# An antibody Fv against a DUF2793 domain-containing protein

The target is a DUF2793 domain-containing protein from the Rhizobium/Agrobacterium group.

Target sequence: MAFSGLHVVCAYAGASFMRDREQTVLGKVQWSESPATGVTTTNHAPPPLDETTGQPVFRIRTSSDAWVSVGPEPNATSGTRFLVPANIDFDIYVEAGDKLQWIST

Starting Fv, with heavy (HC) and light (LC) chains each numbered sequentially: VH: QVQLVQSGAEVKKPGASVKVSCKASGYTFTNDYIHWVRQAPGQGLEWMGYIYPSYGVPKYNEKFKGKATMTSDTSASTAYMELSSLRSDDTAVYYCARSTLKSWSLDYWGQGTTVTVSS VL: DIVMTQSPSTLSASVGDRVTITCKASQSVSSYRAWYQQKPGKAPKLLISDTSKLQSGVPSRFSGSGSGTEFTLTISSLQPDDFATYFCQQDYRGLLTFGQGTKLEIK

Predicted starting complex, target first:
Amino acid sequence: MAFSGLHVVCAYAGASFMRDREQTVLGKVQWSESPATGVTTTNHAPPPLDETTGQPVFRIRTSSDAWVSVGPEPNATSGTRFLVPANIDFDIYVEAGDKLQWIST
Amino acid sequence: QVQLVQSGAEVKKPGASVKVSCKASGYTFTNDYIHWVRQAPGQGLEWMGYIYPSYGVPKYNEKFKGKATMTSDTSASTAYMELSSLRSDDTAVYYCARSTLKSWSLDYWGQGTTVTVSS
Amino acid sequence: DIVMTQSPSTLSASVGDRVTITCKASQSVSSYRAWYQQKPGKAPKLLISDTSKLQSGVPSRFSGSGSGTEFTLTISSLQPDDFATYFCQQDYRGLLTFGQGTKLEIK
Repeated sequence: MAFSGLHVVCAYAGASFMRDREQTVLGKVQWSESPATGVTTTNHAPPPLDETTGQPVFRIRTSSDAWVSVGPEPNATSGTRFLVPANIDFDIYVEAGDKLQWIST
Repeated sequence: QVQLVQSGAEVKKPGASVKVSCKASGYTFTNDYIHWVRQAPGQGLEWMGYIYPSYGVPKYNEKFKGKATMTSDTSASTAYMELSSLRSDDTAVYYCARSTLKSWSLDYWGQGTTVTVSS
Repeated sequence: DIVMTQSPSTLSASVGDRVTITCKASQSVSSYRAWYQQKPGKAPKLLISDTSKLQSGVPSRFSGSGSGTEFTLTISSLQPDDFATYFCQQDYRGLLTFGQGTKLEIK
């Protein structure tokens, strides 16, 4: 069964970064969702684990290039958005209350 | 199954302080928000702020900054709200209530704690 | 600041009536819209979350709808248990705002 659409995981970022190449290590997965195109996620991002570490992250994966919007009322059609390339784990730091919406390009 | 049980009613004099407790059970205390809501006699609901116990830094309604202090004790699964420099217009019922990451709606409420400020 | 205006403030109705309570926000900043019922001496009870999602144990005669700055609670056929005060709620990044309430009274 092939993955299709968009999948988002909300988790906390680990503190490990490599100087040359870097992919966030996700910890304490909070939720995941696969919203339909044009549909905003039901879940929102939590606050950080503490003031300096444990920042919340969305890990985004799409089967095709997608316009993605992140915020308290995201709008991928007419609002501020960014491109997420197909078949890449795309990580973005988020703030408490942020949700996600997407559309196909 | 989810329960929020608050401390009992308090009668205080102007200038005193009071600390209301809210003990949670039936869910993982650190994973959900605890909000505080006040209701003055005959009045509507007024949101005071929340705490997210994992983070431990509260978020206040600006109206209550300096008046209310919200804390939590994760080992006791208990949230607290302290009101300082009490005045007669602080007389109200104070509720704790929970929200989750799925919504900012308040799905479970404590029974309320009546705080009466009189000389 | 977001101002929530709930109408009517008081509603007199009879058992079996269909009633609608409306809440208007000064601006649309939230996707989480909720309705609460409160009876005298009791804590509020969540009826509707996310504009239209009926909470477990809430009778199907309650429904919610709306978009943008306006949303409504409808009770399709009032029962004696439904006479209470109703509050709407909206948030912005977890900052909650309640409507002033609608007291639903028996006629």

Every structure and binding outcome here is computed, not measured.

## The tyrosines along the target's proline loop, and the LC edge

The HC Y33I variant is likely to bind far less avidly than the starting design, our running best. The tyrosine hydrogen-bonds to target H44 and rests against P47, whereas with isoleucine the model finds no reliable placement for the Fv. Isoleucine has neither ring nor hydroxyl, and either loss could matter.

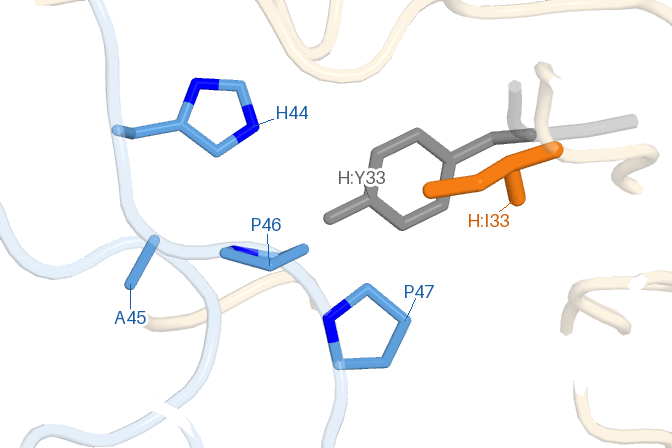
HC Y33I beside target H44 to P47, with the old side chain gray, the new one orange and target residues blue. Only one of the repeated predictions is pictured each time, with dashes for its possible hydrogen bonds; the discussion ignores those that don't recur across predictions.

Carrying LC S31W, the Fv is probably a weaker binder than the running best. Serine's hydrogen bond to target K99 gives way to an indole contact with T40, and HC Y55 loses touch with target E51. The added bulk apparently does not repay those losses.

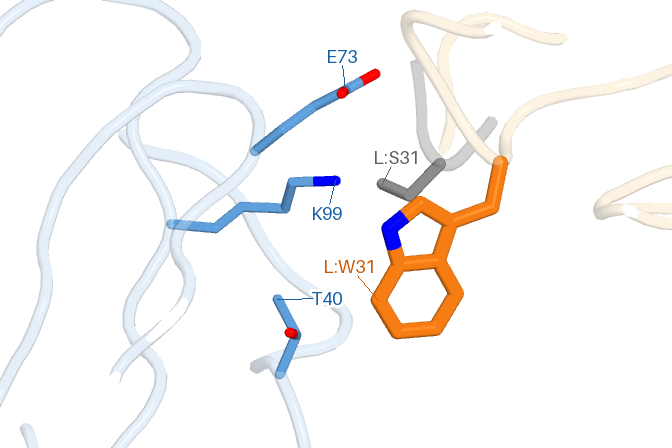
LC S31W with target T40, E73 and K99.

With HC Y52L in place, the Fv is predicted to bind much more loosely. The tyrosine lies against target P46 and P47, and the leucine candidate has no well-defined binding mode. Proline rings associate well with aromatic faces, which a branched aliphatic side chain probably cannot imitate here.

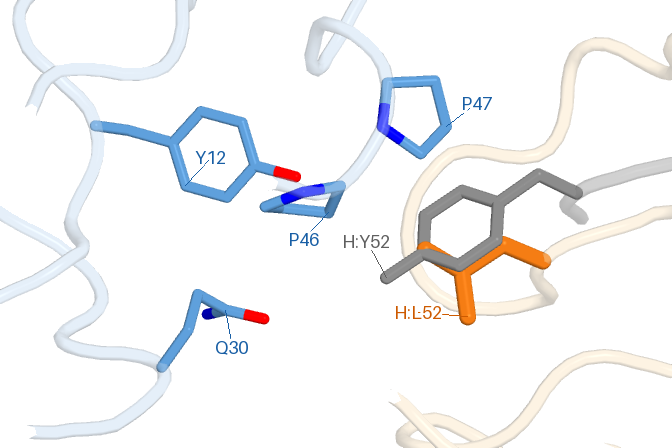
HC Y52L with target Y12, Q30, P46 and P47.

## CDR-H3 and the tip of CDR-H2

When HC Y55L and HC L101Y are introduced together, predicted binding declines sharply. In the running best, HC Y55 spreads over target P47, P48, D50 and E51, while HC L101 sits against target W31 and P46 and hydrogen-bonds to H44 through its main chain. The candidate cannot be placed with confidence, and neither mutation can be blamed alone.

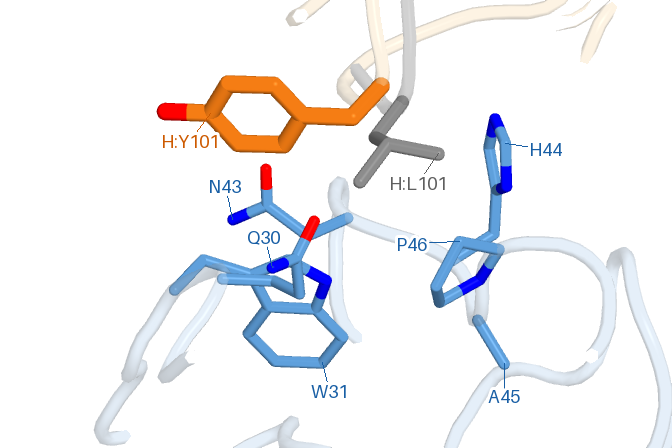
HC L101Y with target Q30, W31, H44 and P46.

HC L101N alone is expected to render the Fv far less potent at binding than the running best. No convincing complex emerges. Asparagine is about leucine's size and could make the same backbone bonds to target H44, so the likely problem is a polar amide against the nonpolar surfaces of W31 and P46.

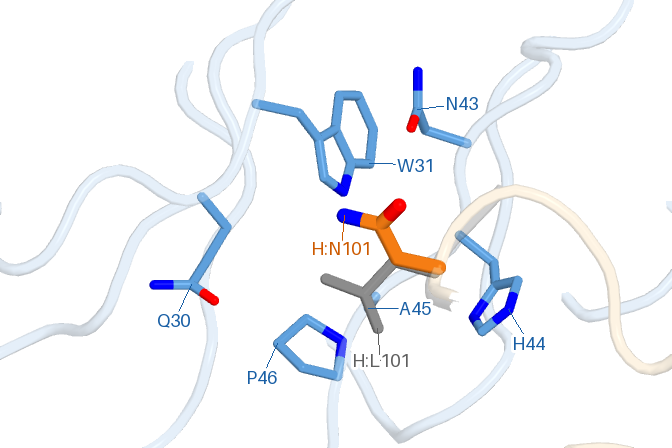
HC L101N with target W31, N43, H44 and P46.

The HC Y55A variant's affinity is estimated to be higher, and it becomes the running best. Alanine gives up the tyrosine's broad footprint and touches target L49 instead. HC Y52 gains a hydrogen bond to target Q30, HC V57 meets target D50, and HC K102 reaches target T42. In exchange, HC L101 leaves target W31, and LC Y32 loses its hydrogen bonds to target T42 and H44. Such scattered changes suggest that removing the ring lets the Fv settle differently.

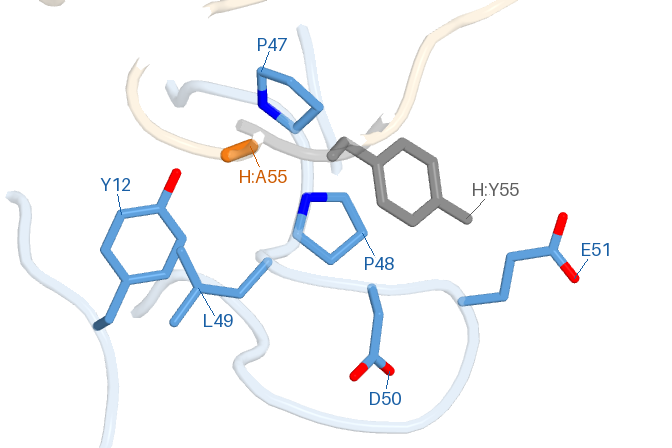
HC Y55A along target P47 to E51.

The HC W104S variant is likely to bind much less avidly than this new running best. Tryptophan leans on target H44, and with serine the complex is no longer well defined. Serine is presumably too small to cover the imidazole.

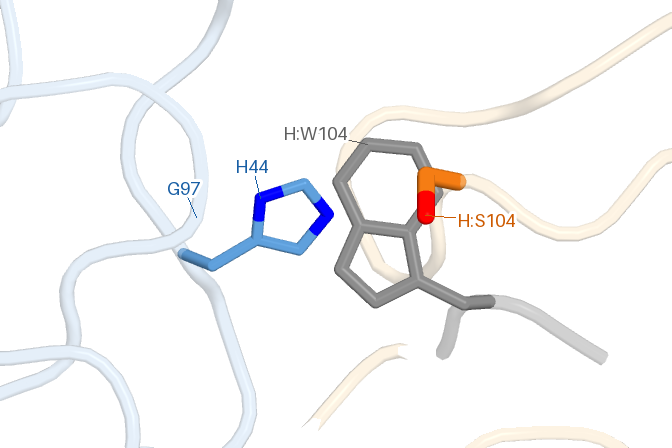
HC W104S with target H44 and G97.

Carrying HC S54E and HC W104F, the Fv is probably a stronger binder, and both mutations are kept. HC S54 only grazes target K28 and L49, whereas glutamate lies along K28 and hydrogen-bonds to Q30, bringing a negative charge near the lysine. Phenylalanine preserves the contact with target H44, suggesting that a smaller aromatic suffices, and LC Y32 regains its hydrogen bond to that histidine. The gain cannot be apportioned between the mutations.

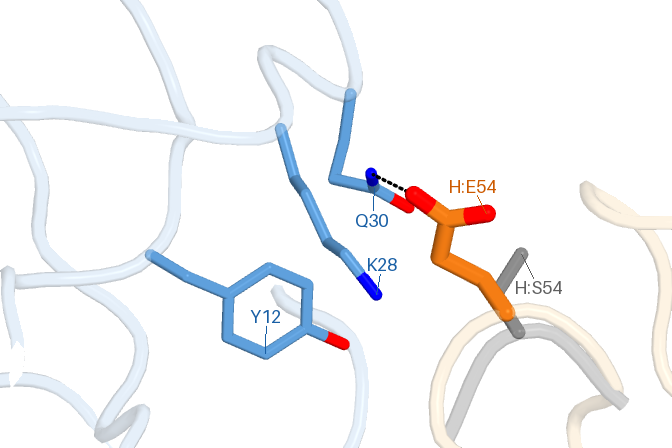
HC S54E with target Y12, K28 and Q30.

## Around target H44, P46 and P47

When HC L101K is introduced into the running best, modelled binding declines. The backbone bonds to target H44 survive, and lysine reaches Q30 and W31, but the contact with P46 is gone. Its methylenes may partly stand in for leucine, though a charged side chain still seems a poorer match.

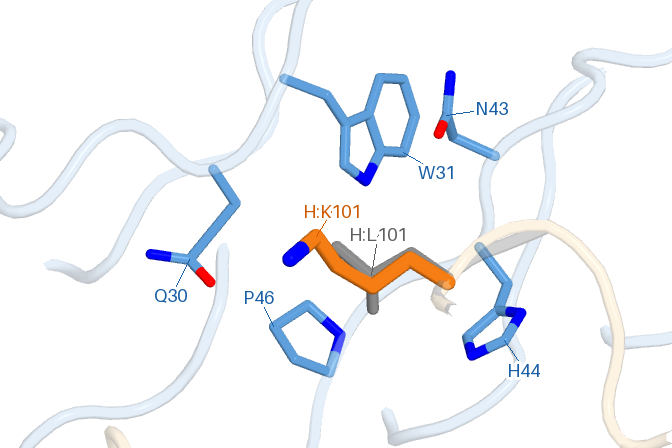
HC L101K with target Q30, W31, H44 and P46.

HC Y52F, HC K102D and LC V29T together are predicted to make the Fv a far less potent binder. Phenylalanine stays on target P46 and P47 but cannot hydrogen-bond to Q30. The aspartate touches target T42, where the lysine now touches N43, and LC position 29 only brushes target E73 either way. A backbone bond to E73 passes from LC S31 to LC S30, while LC Y32 and LC R93 lose hydrogen bonds to target H44 and A96, respectively. The missing hydroxyl is a plausible cause, but so is the charge reversal.

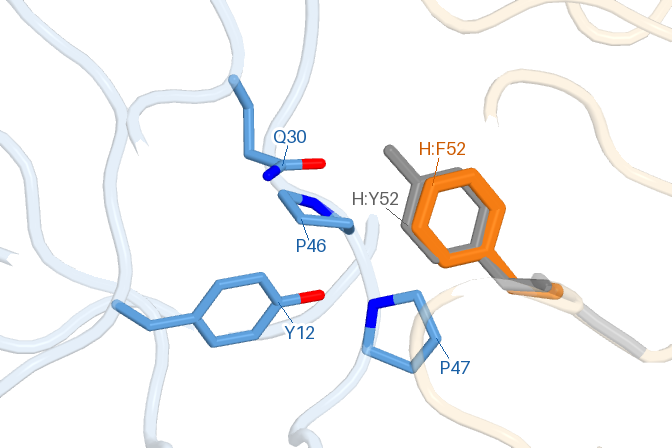
HC Y52F with target Y12, Q30, P46 and P47.

With HC Y33F and HC A55S, affinity is estimated to be much lower than that of the running best. Phenylalanine contacts target H44 and P47 without the tyrosine's hydrogen bond, and serine touches target L49 as alanine does. The HC T100 backbone picks up a bond to target H44, but LC Y32 loses its own, and HC E54 comes off target K28. Taken with HC Y33I, this points to the hydroxyl, although the serine may contribute.

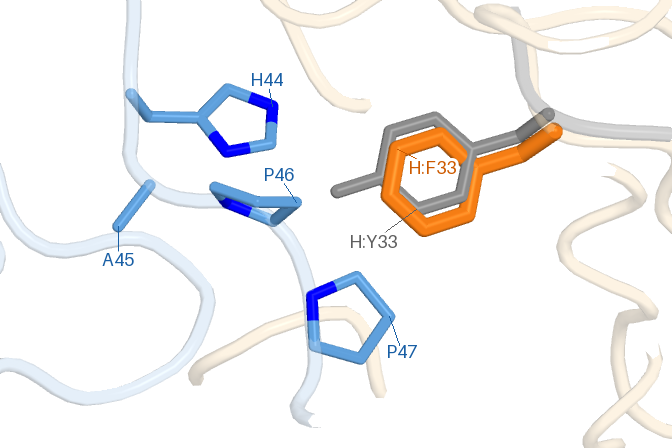
HC Y33F with target H44, A45, P46 and P47.

The candidate with HC Y50D and HC L101I is likely to bind far less avidly. HC Y50 only skims target P47, while HC L101 holds target H44 and P46, and the candidate yields no trustworthy pose. A new charge near the proline could be responsible, as could β-branching beside the hydrogen-bonded backbone.

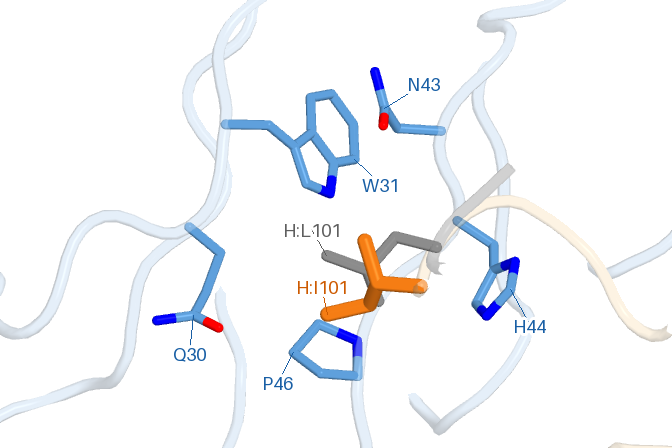
HC L101I laid onto the earlier design's pose, with target W31, H44 and P46.

## The LC loops and neighbouring CDR-H3

Carrying HC L101P and LC R93G, the Fv is probably a much weaker binder than the running best. The arginine forms salt bridges with target E95 and D98, hydrogen-bonds to the A96 backbone and lies against P72. Glycine can replace none of that, and proline lacks the amide hydrogen available to HC L101 for bonding to target H44. The model settles on no clear complex, and either mutation might suffice.

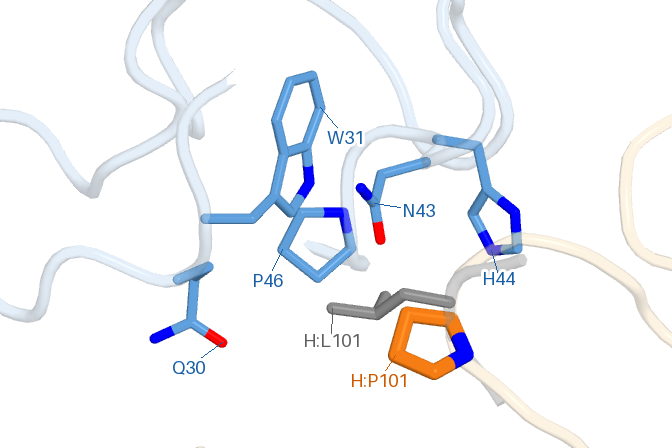
HC L101P laid onto the earlier design's pose, with target N43, H44 and P46.

Once LC S31Y and LC R93L are made, the Fv is expected to bind far more loosely. In the running best, LC S31 now bonds to target E73 through its backbone, but this candidate's contacts are too uncertain to read. Leucine cannot pair with target E95 and D98, and tyrosine may be too bulky at LC position 31, as tryptophan seems to be.

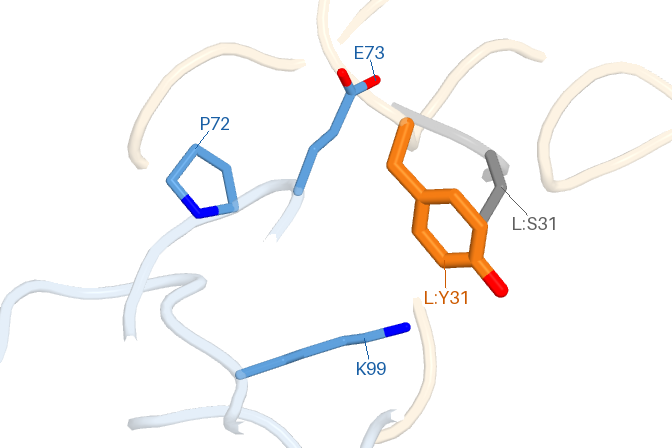
LC S31Y with target P72, E73 and K99.

When HC D32S, HC K102S and HC L106P are introduced, predicted binding improves, and all three are carried forward. HC positions 32 and 106 make no persistent target contact before or after. HC S102 trades the lysine's contact with target N43 for glancing approaches to T42, N43, H44 and K99, and HC F104 now also reaches target G97. The contacts explain little here; a change in CDR-H3 shape is possible, but no mutation is isolated.

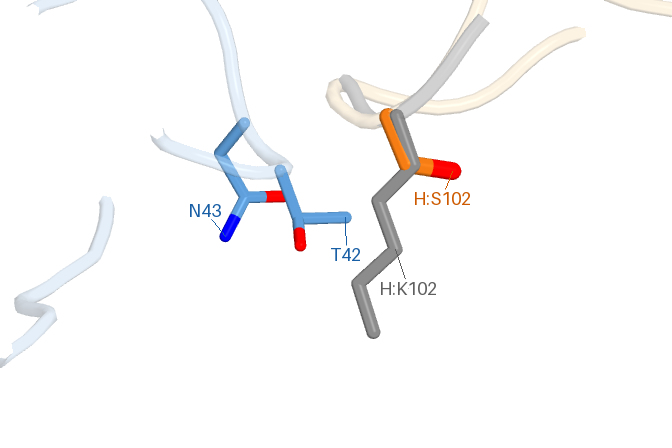
HC K102S with target T42 and N43.

## The interface as a whole

The overall best carries HC D32S, S54E, Y55A, K102S, W104F and L106P, with the LC unchanged. Its interface is modelled with confidence, and its predicted binding is far better than at the start.

Final sequence: VH: QVQLVQSGAEVKKPGASVKVSCKASGYTFTNSYIHWVRQAPGQGLEWMGYIYPEAGVPKYNEKFKGKATMTSDTSASTAYMELSSLRSDDTAVYYCARSTLSSFSPDYWGQGTTVTVSS VL: DIVMTQSPSTLSASVGDRVTITCKASQSVSSYRAWYQQKPGKAPKLLISDTSKLQSGVPSRFSGSGSGTEFTLTISSLQPDDFATYFCQQDYRGLLTFGQGTKLEIK

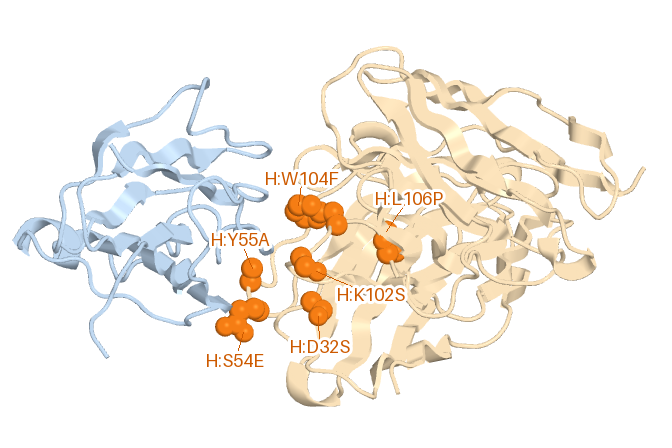
The final complex, with the target pale blue, the binder pale orange and side chains that differ from the start as orange spheres.

The predictions favor a binder built around target H44, P46 and P47. That means tyrosines at HC 33 and 52, with rings on the prolines and hydroxyls available to target H44 and Q30. It also means leucine at HC 101, its backbone bonded to target H44, and an aromatic at HC 104 against the same histidine.

At the rim, they favor a small residue at HC 55 and serine at LC 31. Complementary charges also appear useful, though neither is tested alone: in the final model, HC E54 forms a salt bridge with target K28, and LC R93 pairs with target E95 and D98. The changes to avoid are stripping rings or hydroxyls from the central aromatics, placing polar side chains at HC 101, adding bulk at LC 31 and, probably, removing the charge at LC 93.